# Reading a nanobody's interface with a DUF7124 protein

The target is a DUF7124 domain-containing protein from unclassified Halobacteriales. The site of interest combines strands, neighbouring helices and loops, with hydrophobic and charged side chains close together.

Target sequence: MAPAAGTMTLVIGFGALRRLADPAAAVADAENWSAALGVTAEDGTELRTFLDRNGVDPGFVAGGERLVNALVTVRQRVTTDRHVFVGATPEERSIAENVGWEYLPVEDAAERAGWAITDGGDGTGDGADADINVDGDSEG

The binder is a nanobody (VHH) of 114 residues, which starts as: DVQLQESGGGLVQAGGSLRLSCAASGSSIRSYITGWWRQAPGKEREFVARIFPIGVTDLADSVKGRFTISIDSAENTLALQMNRLKPEDTAVYYCFAENRHDYWGQGTQVTVSS

In silico complex, binder last:
């Protein structure tokens, strides 16, 4: 079956998704111009927890797989003109390009699409998991 | 809804260049796949170029290497730089924007003389 002309499958890696200031808004925006939109992570439970907490509703989830396997599977299931992976690391670029996906760093995708990046984007780790409200020392 | 208005069409000699512009209003151009189609007299409308909000582009084979599509987010405009124009590029050029719905401009005439 011929791919649909002028269409894109977009997959956002969890490392990239976590760097967006408003991942729900970014995903909702991308669904307006992507024929298929997914997110992926090797840790499927962590991804689903993140999606639930942030209200992120992608068209599909490819969690709990190695990146190479997720991208190969998506390319086989979804035939579009373009397959673009938005990622956060040079290793992800290498993996995506080796299996026929175009790669775009999240900083570039966000700048072009108008998605805000968090200030602590280079600080990997779960500092943003804790909702540390600024008045934790207040006596209330 | 987005409203689209083309400009920049005109008459040019073969080998020349033109730059088409498409001003978007009512919505951000970055919310859409945008691009250009053209229609020559007596022919069906055909795809020329498109650009996705993340900057990925697609061009028809007949214009690759000669045309460049771009977005100016600050001006909320789409541009088509057309170089090395040929008589077969003569057509009405339509700006389009697409998400769940299609939006079209009114068209701008490009005429390339021999």
């Amino acid at each position: 079956m011929a791919p649909a002309a002028g269409t894109m499958t977009l997959v956002i890696g969890f490392g990239a998704l976590r760097r967006l200031a408003d991942p729900a808004a970014a995903v909702a925006d991308a669904e307006n111009w992507s024929a298929a939109l997914g997110v992926t992570a090797e840790d499927g439970t962590e991804l689903r927890t993140f999606l639930d907490r942030n209200g992120v509703d992608p068209g599909f989830v490819a969690g709990g797989e190695r990146l190479v396997n997720a991208l190969v599977t998506v390319r086989q299931r979804v035939t579009t003109d373009r397959h673009v992976f938005v990622g956060a690391t040079p290793e992800e670029r290498s993996i995506a390009e080796n299996v026929g996906w175009e790669y775009l760093p999240v900083e570039d995708a966000a700048e072009r699409a108008g998605w805000a990046i968090t200030d602590g984007g280079d600080g990997t780790g779960d500092g943003a998991d804790a909702d540390i409200n600024v008045d934790g020392d207040s006596e209330g | 809804d987005v409203q689209l208005q083309e400009s920049g069409g005109g008459l040019v000699q073969a080998g020349g260049s033109l730059r088409l512009s498409c001003a978007a209003s009512g919505s951000s151009i970055r919310s859409y796949i945008t691009g250009w189609w053209r229609q020559a007299p007596g022919k069906e409308r055909e795809f020329v170029a498109r650009i996705f909000p993340i900057g990925v582009t697609d061009l028809a084979d007949s214009v690759k290497g000669r045309f460049t599509i771009s977005i100016d987010s600050a001006e909320n405009t789409l541009a088509l730089q057309m170089n090395r124009l040929k008589p077969e590029d003569t057509a009405v050029y339509y700006c389009f924007a697409e998400n769940r719905h299609d939006y079209w401009g009114q068209g701008t005439q490009v005429t390339v003389s021999s």

Numbering is sequential along each chain and follows no antibody scheme. All structures and binding outcomes here are computed predictions, not measurements.

At the start, the binder's CDR2 loop supplies much of the interface, lying against target Met8, Trp33 and their neighbours, while CDR1 and CDR3 add contacts of their own. Each step makes changes to the running best, initially the starting design, and is compared with it.

## CDR1 and CDR2 around target Trp33 and Met8

Binder Ile33 rests on target Trp33, and binder Asp58 grazes target Gly6 and Arg82. If I33M+D58Y goes into the binder, is the complex more or less stable? Less stable, the prediction says. No reliable pose emerges to show whether the flexible methionine or the bulky tyrosine is responsible.

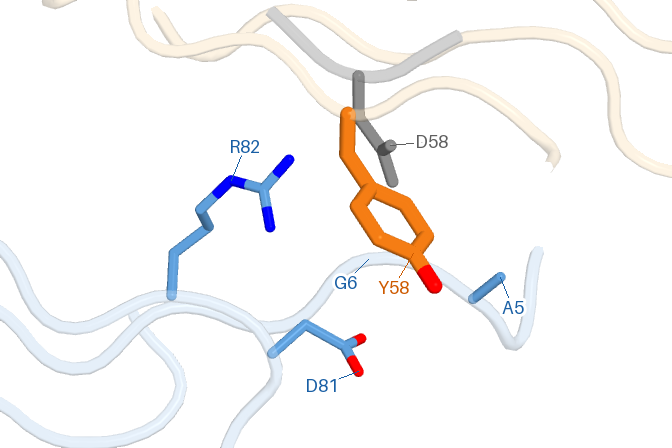
D58Y near target Gly6 and Arg82, with the old side chain gray, the new one orange and target residues blue, as in every close-up. The close-ups each come from a single predicted structure, whose polar contacts are dashed; the description keeps to bonds found in a majority of the models.

Binder Ser31 brushes target Asp29, Asn32 and Trp33, the last also being the partner of binder Ile33. Does S31V+I33W sacrifice predicted binding strength? Yes, a great deal of it is lost in the model. The variant cannot be placed with confidence, so crowding by the new tryptophan is only a guess.

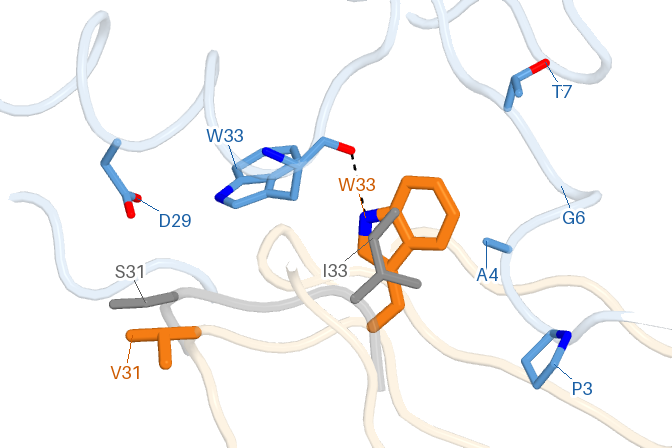
S31V+I33W with target Asp29 and Trp33.

Binder Ile54 nestles among target Met8, Trp33, Leu104 and Ala109 and makes a backbone hydrogen bond to target Arg112. Binder Thr57 makes one to target Arg82. Is modelled binding better after I54Y+T57V, or not? It is predicted to be far worse. The pose is uncertain, but a hollow that suits isoleucine may be too tight for tyrosine.

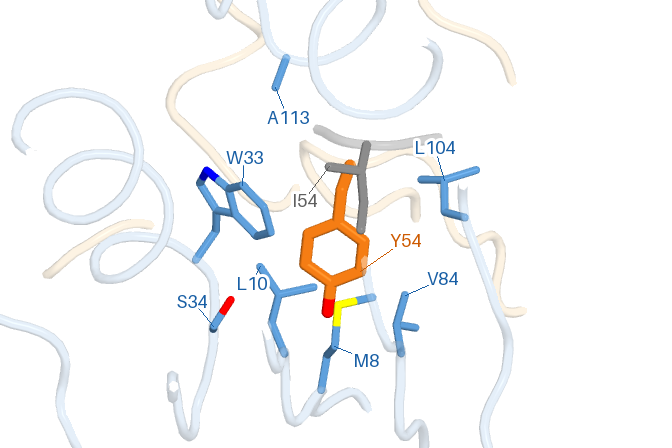
I54Y, laid onto the earlier design's pose, among target Met8, Trp33 and Leu104.

Binder Gly55 has only a glancing contact with target Arg112, while binder Val56 lies on target Met8. Is the G55R+V56Y variant predicted to bind more strongly? No, it is expected to bind more weakly. Its contacts are unresolved, though placing a positive charge near target Arg112 could be unfavourable.

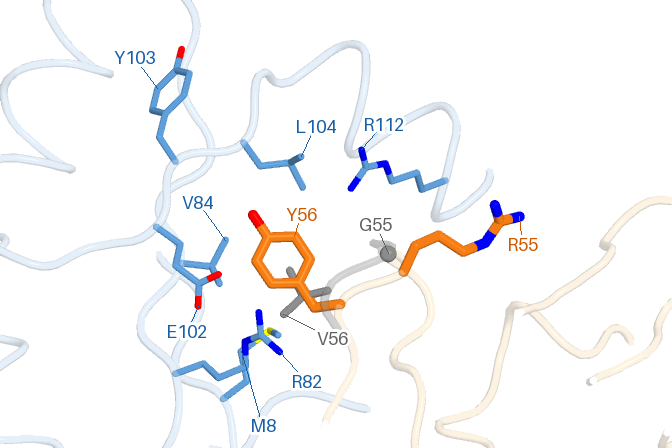
G55R+V56Y with target Met8, Glu102 and Arg112.

Binder Arg30 leans on target Ala113 and Gly114, and binder Ile33 on target Trp33. Would the R30E+I33L variant be expected to bind less well than the running best? Yes, much weaker binding is predicted. With no dependable structure, either the charge reversal or leucine's different branching could be the cause.

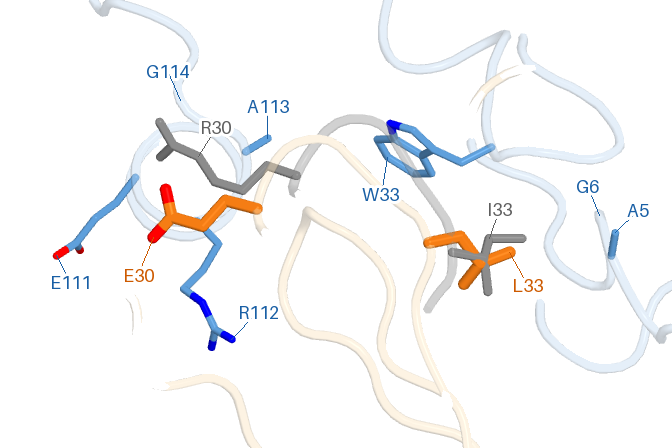
R30E+I33L with target Trp33, Glu111, Ala113 and Gly114.

## CDR2 along the target's strands

Binder Phe52 covers target Met8, and binder Thr57 has its backbone hydrogen bond to target Arg82. How does F52N+T57P affect the computed thermodynamic favourability of binding? In the model, it falls steeply. No clear pose results, but asparagine gives up an aromatic surface, and proline restricts the backbone and lacks an amide hydrogen. Either might matter.

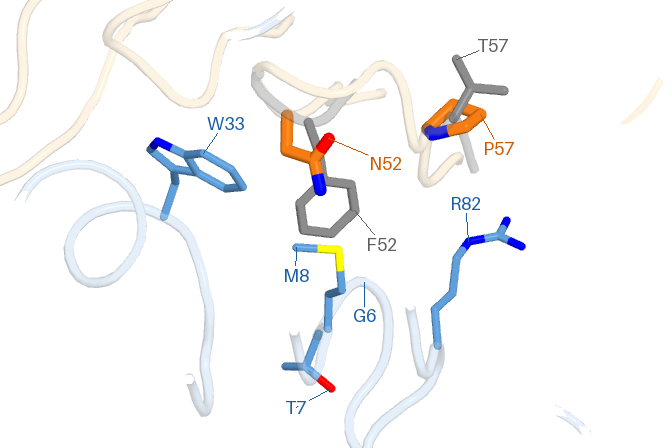
F52N+T57P with target Met8, Trp33 and Arg82.

Binder Phe52 and Val56 both touch target Met8. With F52R+V56I, would the complex be more or less stable? It is predicted to be much less stable, so the starting design remains the running best. The arrangement is uncertain, but charged arginine is plausibly a poor substitute for a ring between target Met8 and Arg82.

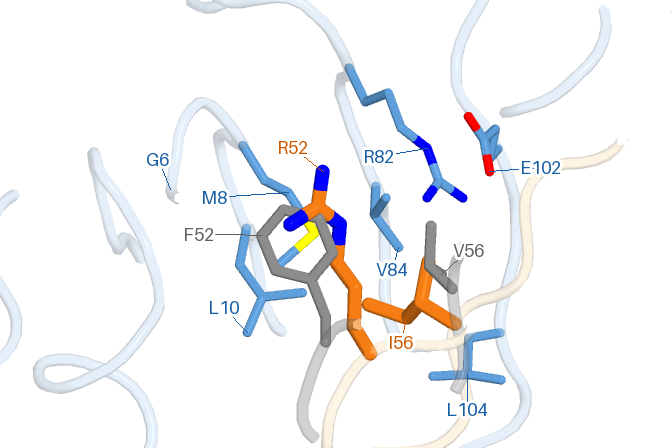
F52R+V56I with target Met8, Arg82 and Val84.

Binder Val56 sits against target Met8, and binder Asn99, in CDR3, against target Asn32. Does V56F+N99Q sacrifice modelled binding strength? No, predicted strength improves, and both changes are carried forward.

Binder Phe56 keeps target Met8 and also reaches target Arg82, Val84 and Glu102, while binder Gln99 stays on target Asn32. In this design, binder Asp58 forms a salt bridge with target Arg82. Wider coverage of the strands is a likely reason for the gain, although the glutamine may contribute too.

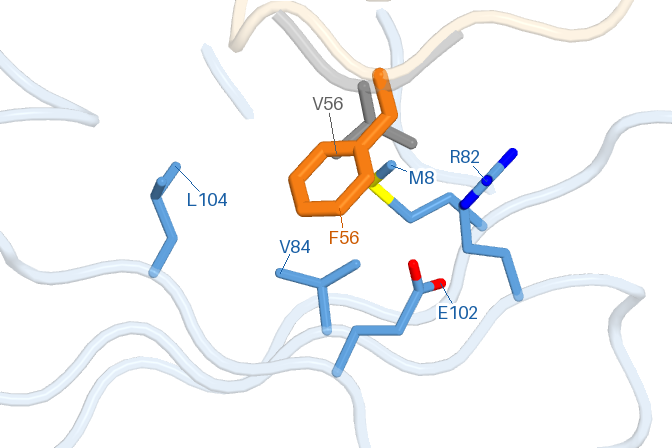
V56F with target Met8, Arg82, Val84 and Glu102.

Binder Phe52 and Phe56 now share target Met8, with Phe56 extending across the strands. Is predicted binding better after F52N+F56V, or not? It is computed to be worse.

Binder Asn52 touches target Trp33 in place of Met8, and binder Val56 retains only target Met8 and Arg82. The salt bridge from binder Asp58 disappears, although binder Pro53 gains contact with target Ala113. Removing both rings probably costs more packing than the new contacts restore.

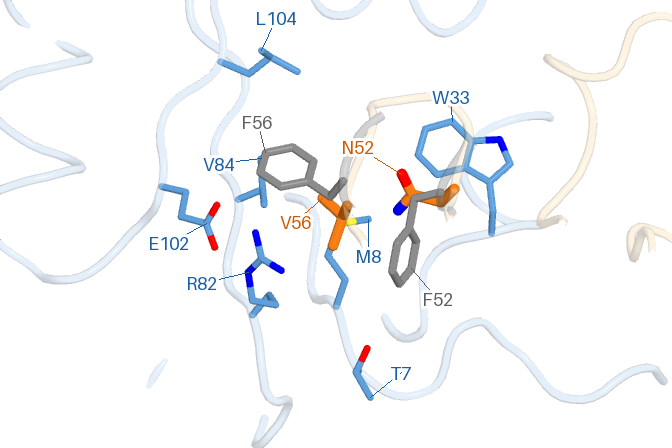
F52N+F56V with target Met8, Trp33 and Arg82.

In the running best, binder Phe52 still meets target Met8, and binder Asp58 pairs with target Arg82. Is F52V+D58S predicted to bind more strongly? No, it is expected to bind far more weakly. There is no trustworthy pose, but shrinking the hydrophobic side chain and removing the charge may together leave CDR2 poorly anchored.

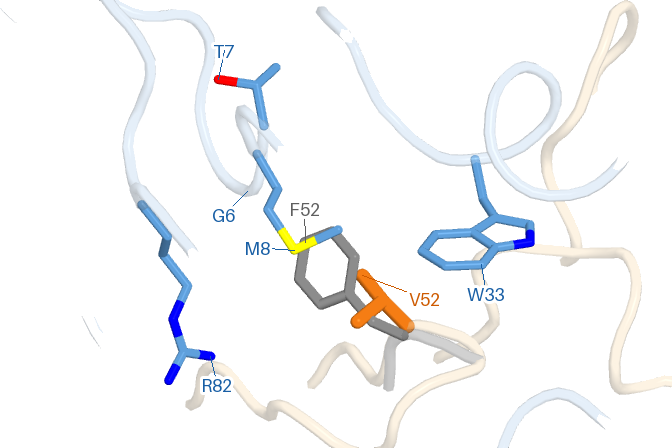
F52V with target Met8, Trp33 and Arg82.

Consider again binder Phe52 on target Met8, and binder Phe56 on target Met8, Arg82, Val84 and Glu102. Would the F52W+F56T variant be expected to bind less well than the running best? No, it is predicted to bind better, and it becomes the running best.

Binder Trp52 spreads over target Gly6, Thr7, Met8 and Arg82. Binder Thr56 touches only target Met8, and binder Asp58 loses its salt bridge. The larger ring at position 52 may make up for the one removed at 56, though neither change is tested alone. The salt bridge appears dispensable in this setting.

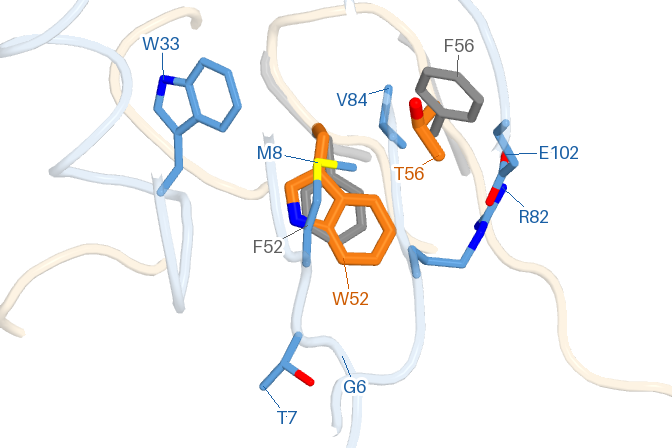
F52W+F56T with target Gly6, Thr7, Met8 and Arg82.

## The CDR2 contact patch and neighbouring CDR3

Binder Thr56 rests on target Met8, and binder Gln99 on target Asn32. What does T56V+Q99L do to the computed thermodynamic favourability of binding? The predicted favourability drops sharply.

Both new side chains keep the old partners. Binder Trp52 loses target Thr7, while binder Pro53 gains a backbone-to-backbone hydrogen bond with target Ala113. These small shifts do not explain so large a loss. The polar groups that both changes remove may be useful on this partly polar surface.

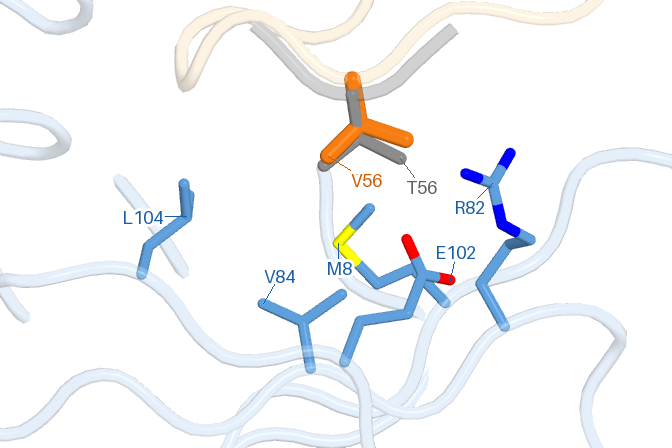
T56V with target Met8, Arg82 and Glu102.

Binder Pro53 lies against target Trp33, and binder Thr56 against target Met8. If P53W+T56R goes in, is the complex more or less stable? Far less stable, according to the model. The new contacts cannot be established, but both replacements are much larger, and losing proline may alter the loop's shape.

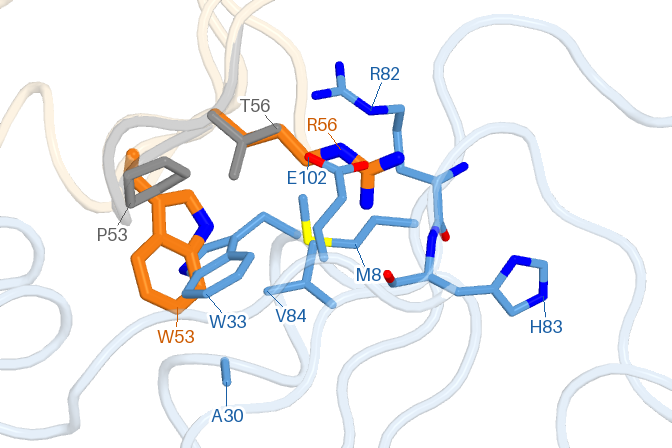
P53W+T56R, laid onto the earlier design's pose, with target Met8, Trp33 and Arg82.

Binder Arg50 contacts target Gly6, and binder Ile54 sits among target Met8, Trp33, Leu104 and Ala109. Does R50K+I54L sacrifice modelled binding strength? Yes, the predicted loss is large, and no convincing pose remains. Since charge and hydrophobicity are preserved, exact side-chain shape probably matters at one or both positions.

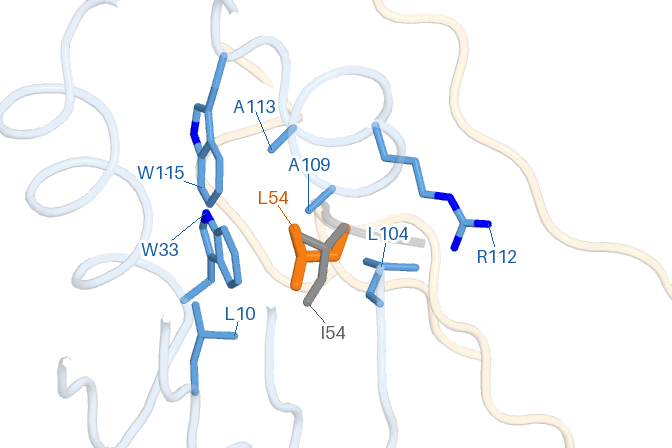
I54L among target Trp33, Leu104 and Ala109.

Binder Trp52 spans target Gly6, Thr7, Met8 and Arg82, while binder Gln99 meets target Asn32. Is predicted binding better after W52M+Q99H, or not? It is expected to be much worse. The geometry is unclear, but flexible methionine may be unable to replace tryptophan's broad, flat face, and the histidine may add to the loss.

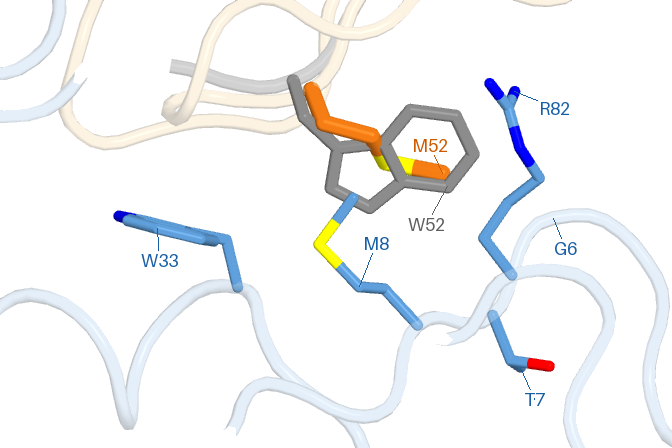
W52M, laid onto the earlier design's pose, with target Gly6, Thr7, Met8 and Arg82.

Binder Trp52 covers that same patch and shares target Met8 with binder Thr56. Is W52H+T56Q predicted to bind more strongly? No, it is computed to bind much more weakly. Without a reliable pose, one can only suggest that histidine is too small or polar here, or that glutamine fits poorly beside it.

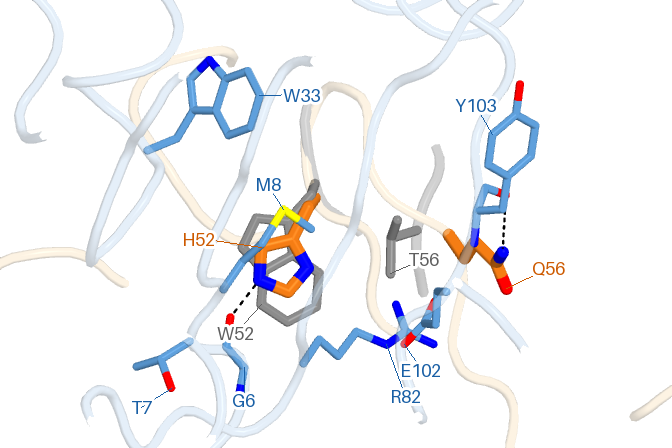
W52H+T56Q with target Met8, Trp33, Arg82 and Glu102.

Binder Arg100 and His101, in CDR3, make no lasting contact with the target. Would the R100K+H101N variant be expected to bind less well than the running best? No, better binding is predicted, and both changes are kept.

Neither new residue holds a steady contact either, yet CDR2 gains interactions. Binder Trp52 now touches target Trp33, binder Pro53 forms a backbone-to-backbone hydrogen bond with target Ala113, and binder Ile54 recovers its initial backbone hydrogen bond to target Arg112. The effect is presumably indirect, perhaps through how the loops settle.

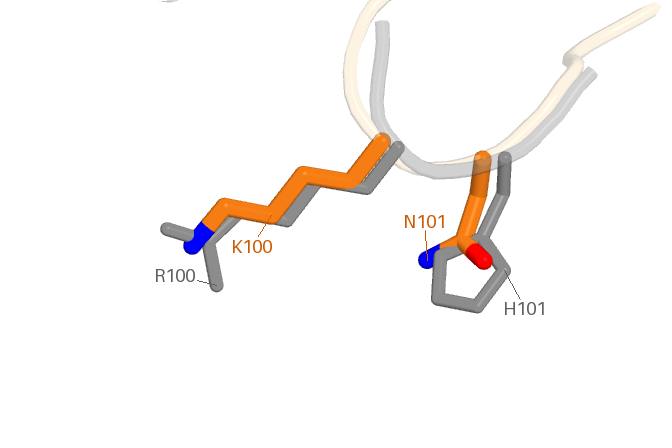
R100K+H101N, with no target residue close enough to be drawn.

## The interface as a whole

The best design overall carries F52W+V56T+N99Q+R100K+H101N relative to the start. It is predicted to bind far better than the starting design, and its interface is modelled with confidence.

Final sequence: DVQLQESGGGLVQAGGSLRLSCAASGSSIRSYITGWWRQAPGKEREFVARIWPIGTTDLADSVKGRFTISIDSAENTLALQMNRLKPEDTAVYYCFAEQKNDYWGQGTQVTVSS

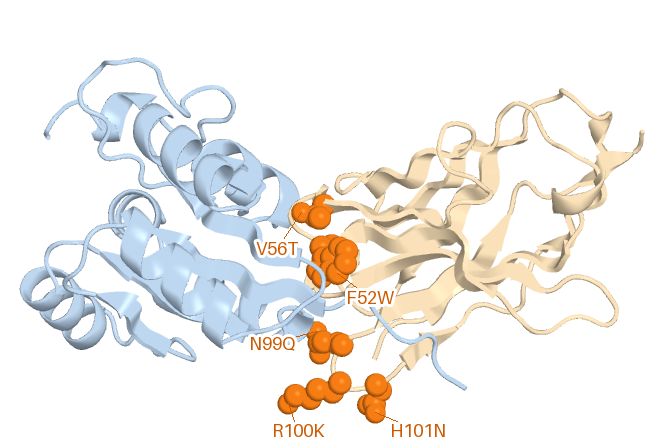
The whole final complex, with the target pale blue, the binder pale orange and the side chains that differ from the start as orange spheres.

The predictions favour a binder whose CDR2 covers the hydrophobic surface around target Met8 and Trp33. Binder position 52 does best with a large aromatic side chain, and in the final design its tryptophan touches target Gly6, Met8, Trp33 and Arg82. Compact binder Pro53 and branched Ile54 complete the packing, while backbone hydrogen bonds link binder Pro53, Ile54 and Thr57 to target Ala113, Arg112 and Arg82, respectively. At binder position 56, the favoured combinations are phenylalanine with Phe52 and, better still, threonine with Trp52.

Around this core, binder Ile33 meets target Trp33, and polar binder Gln99 meets target Asn32. Binder Arg30 lies on target Ala113 and hydrogen-bonds to the backbone of target Glu111. Binder Trp37, Arg50 and Glu98 contact the target's N-terminal loop at Pro3, Ala5 and Gly6. CDR3 residues outside the contact surface can matter as well.

Because every step pairs its changes, advice about any single position is an inference. With that caution, the predictions argue against smaller or charged residues at binder position 52, extra bulk at 53 to 55, and making both 56 and 99 aliphatic. They also favour leaving binder Arg30, Ile33, Arg50, Ile54 and Thr57 alone, since every variant that replaces one of them, however conservatively, is predicted to bind less well.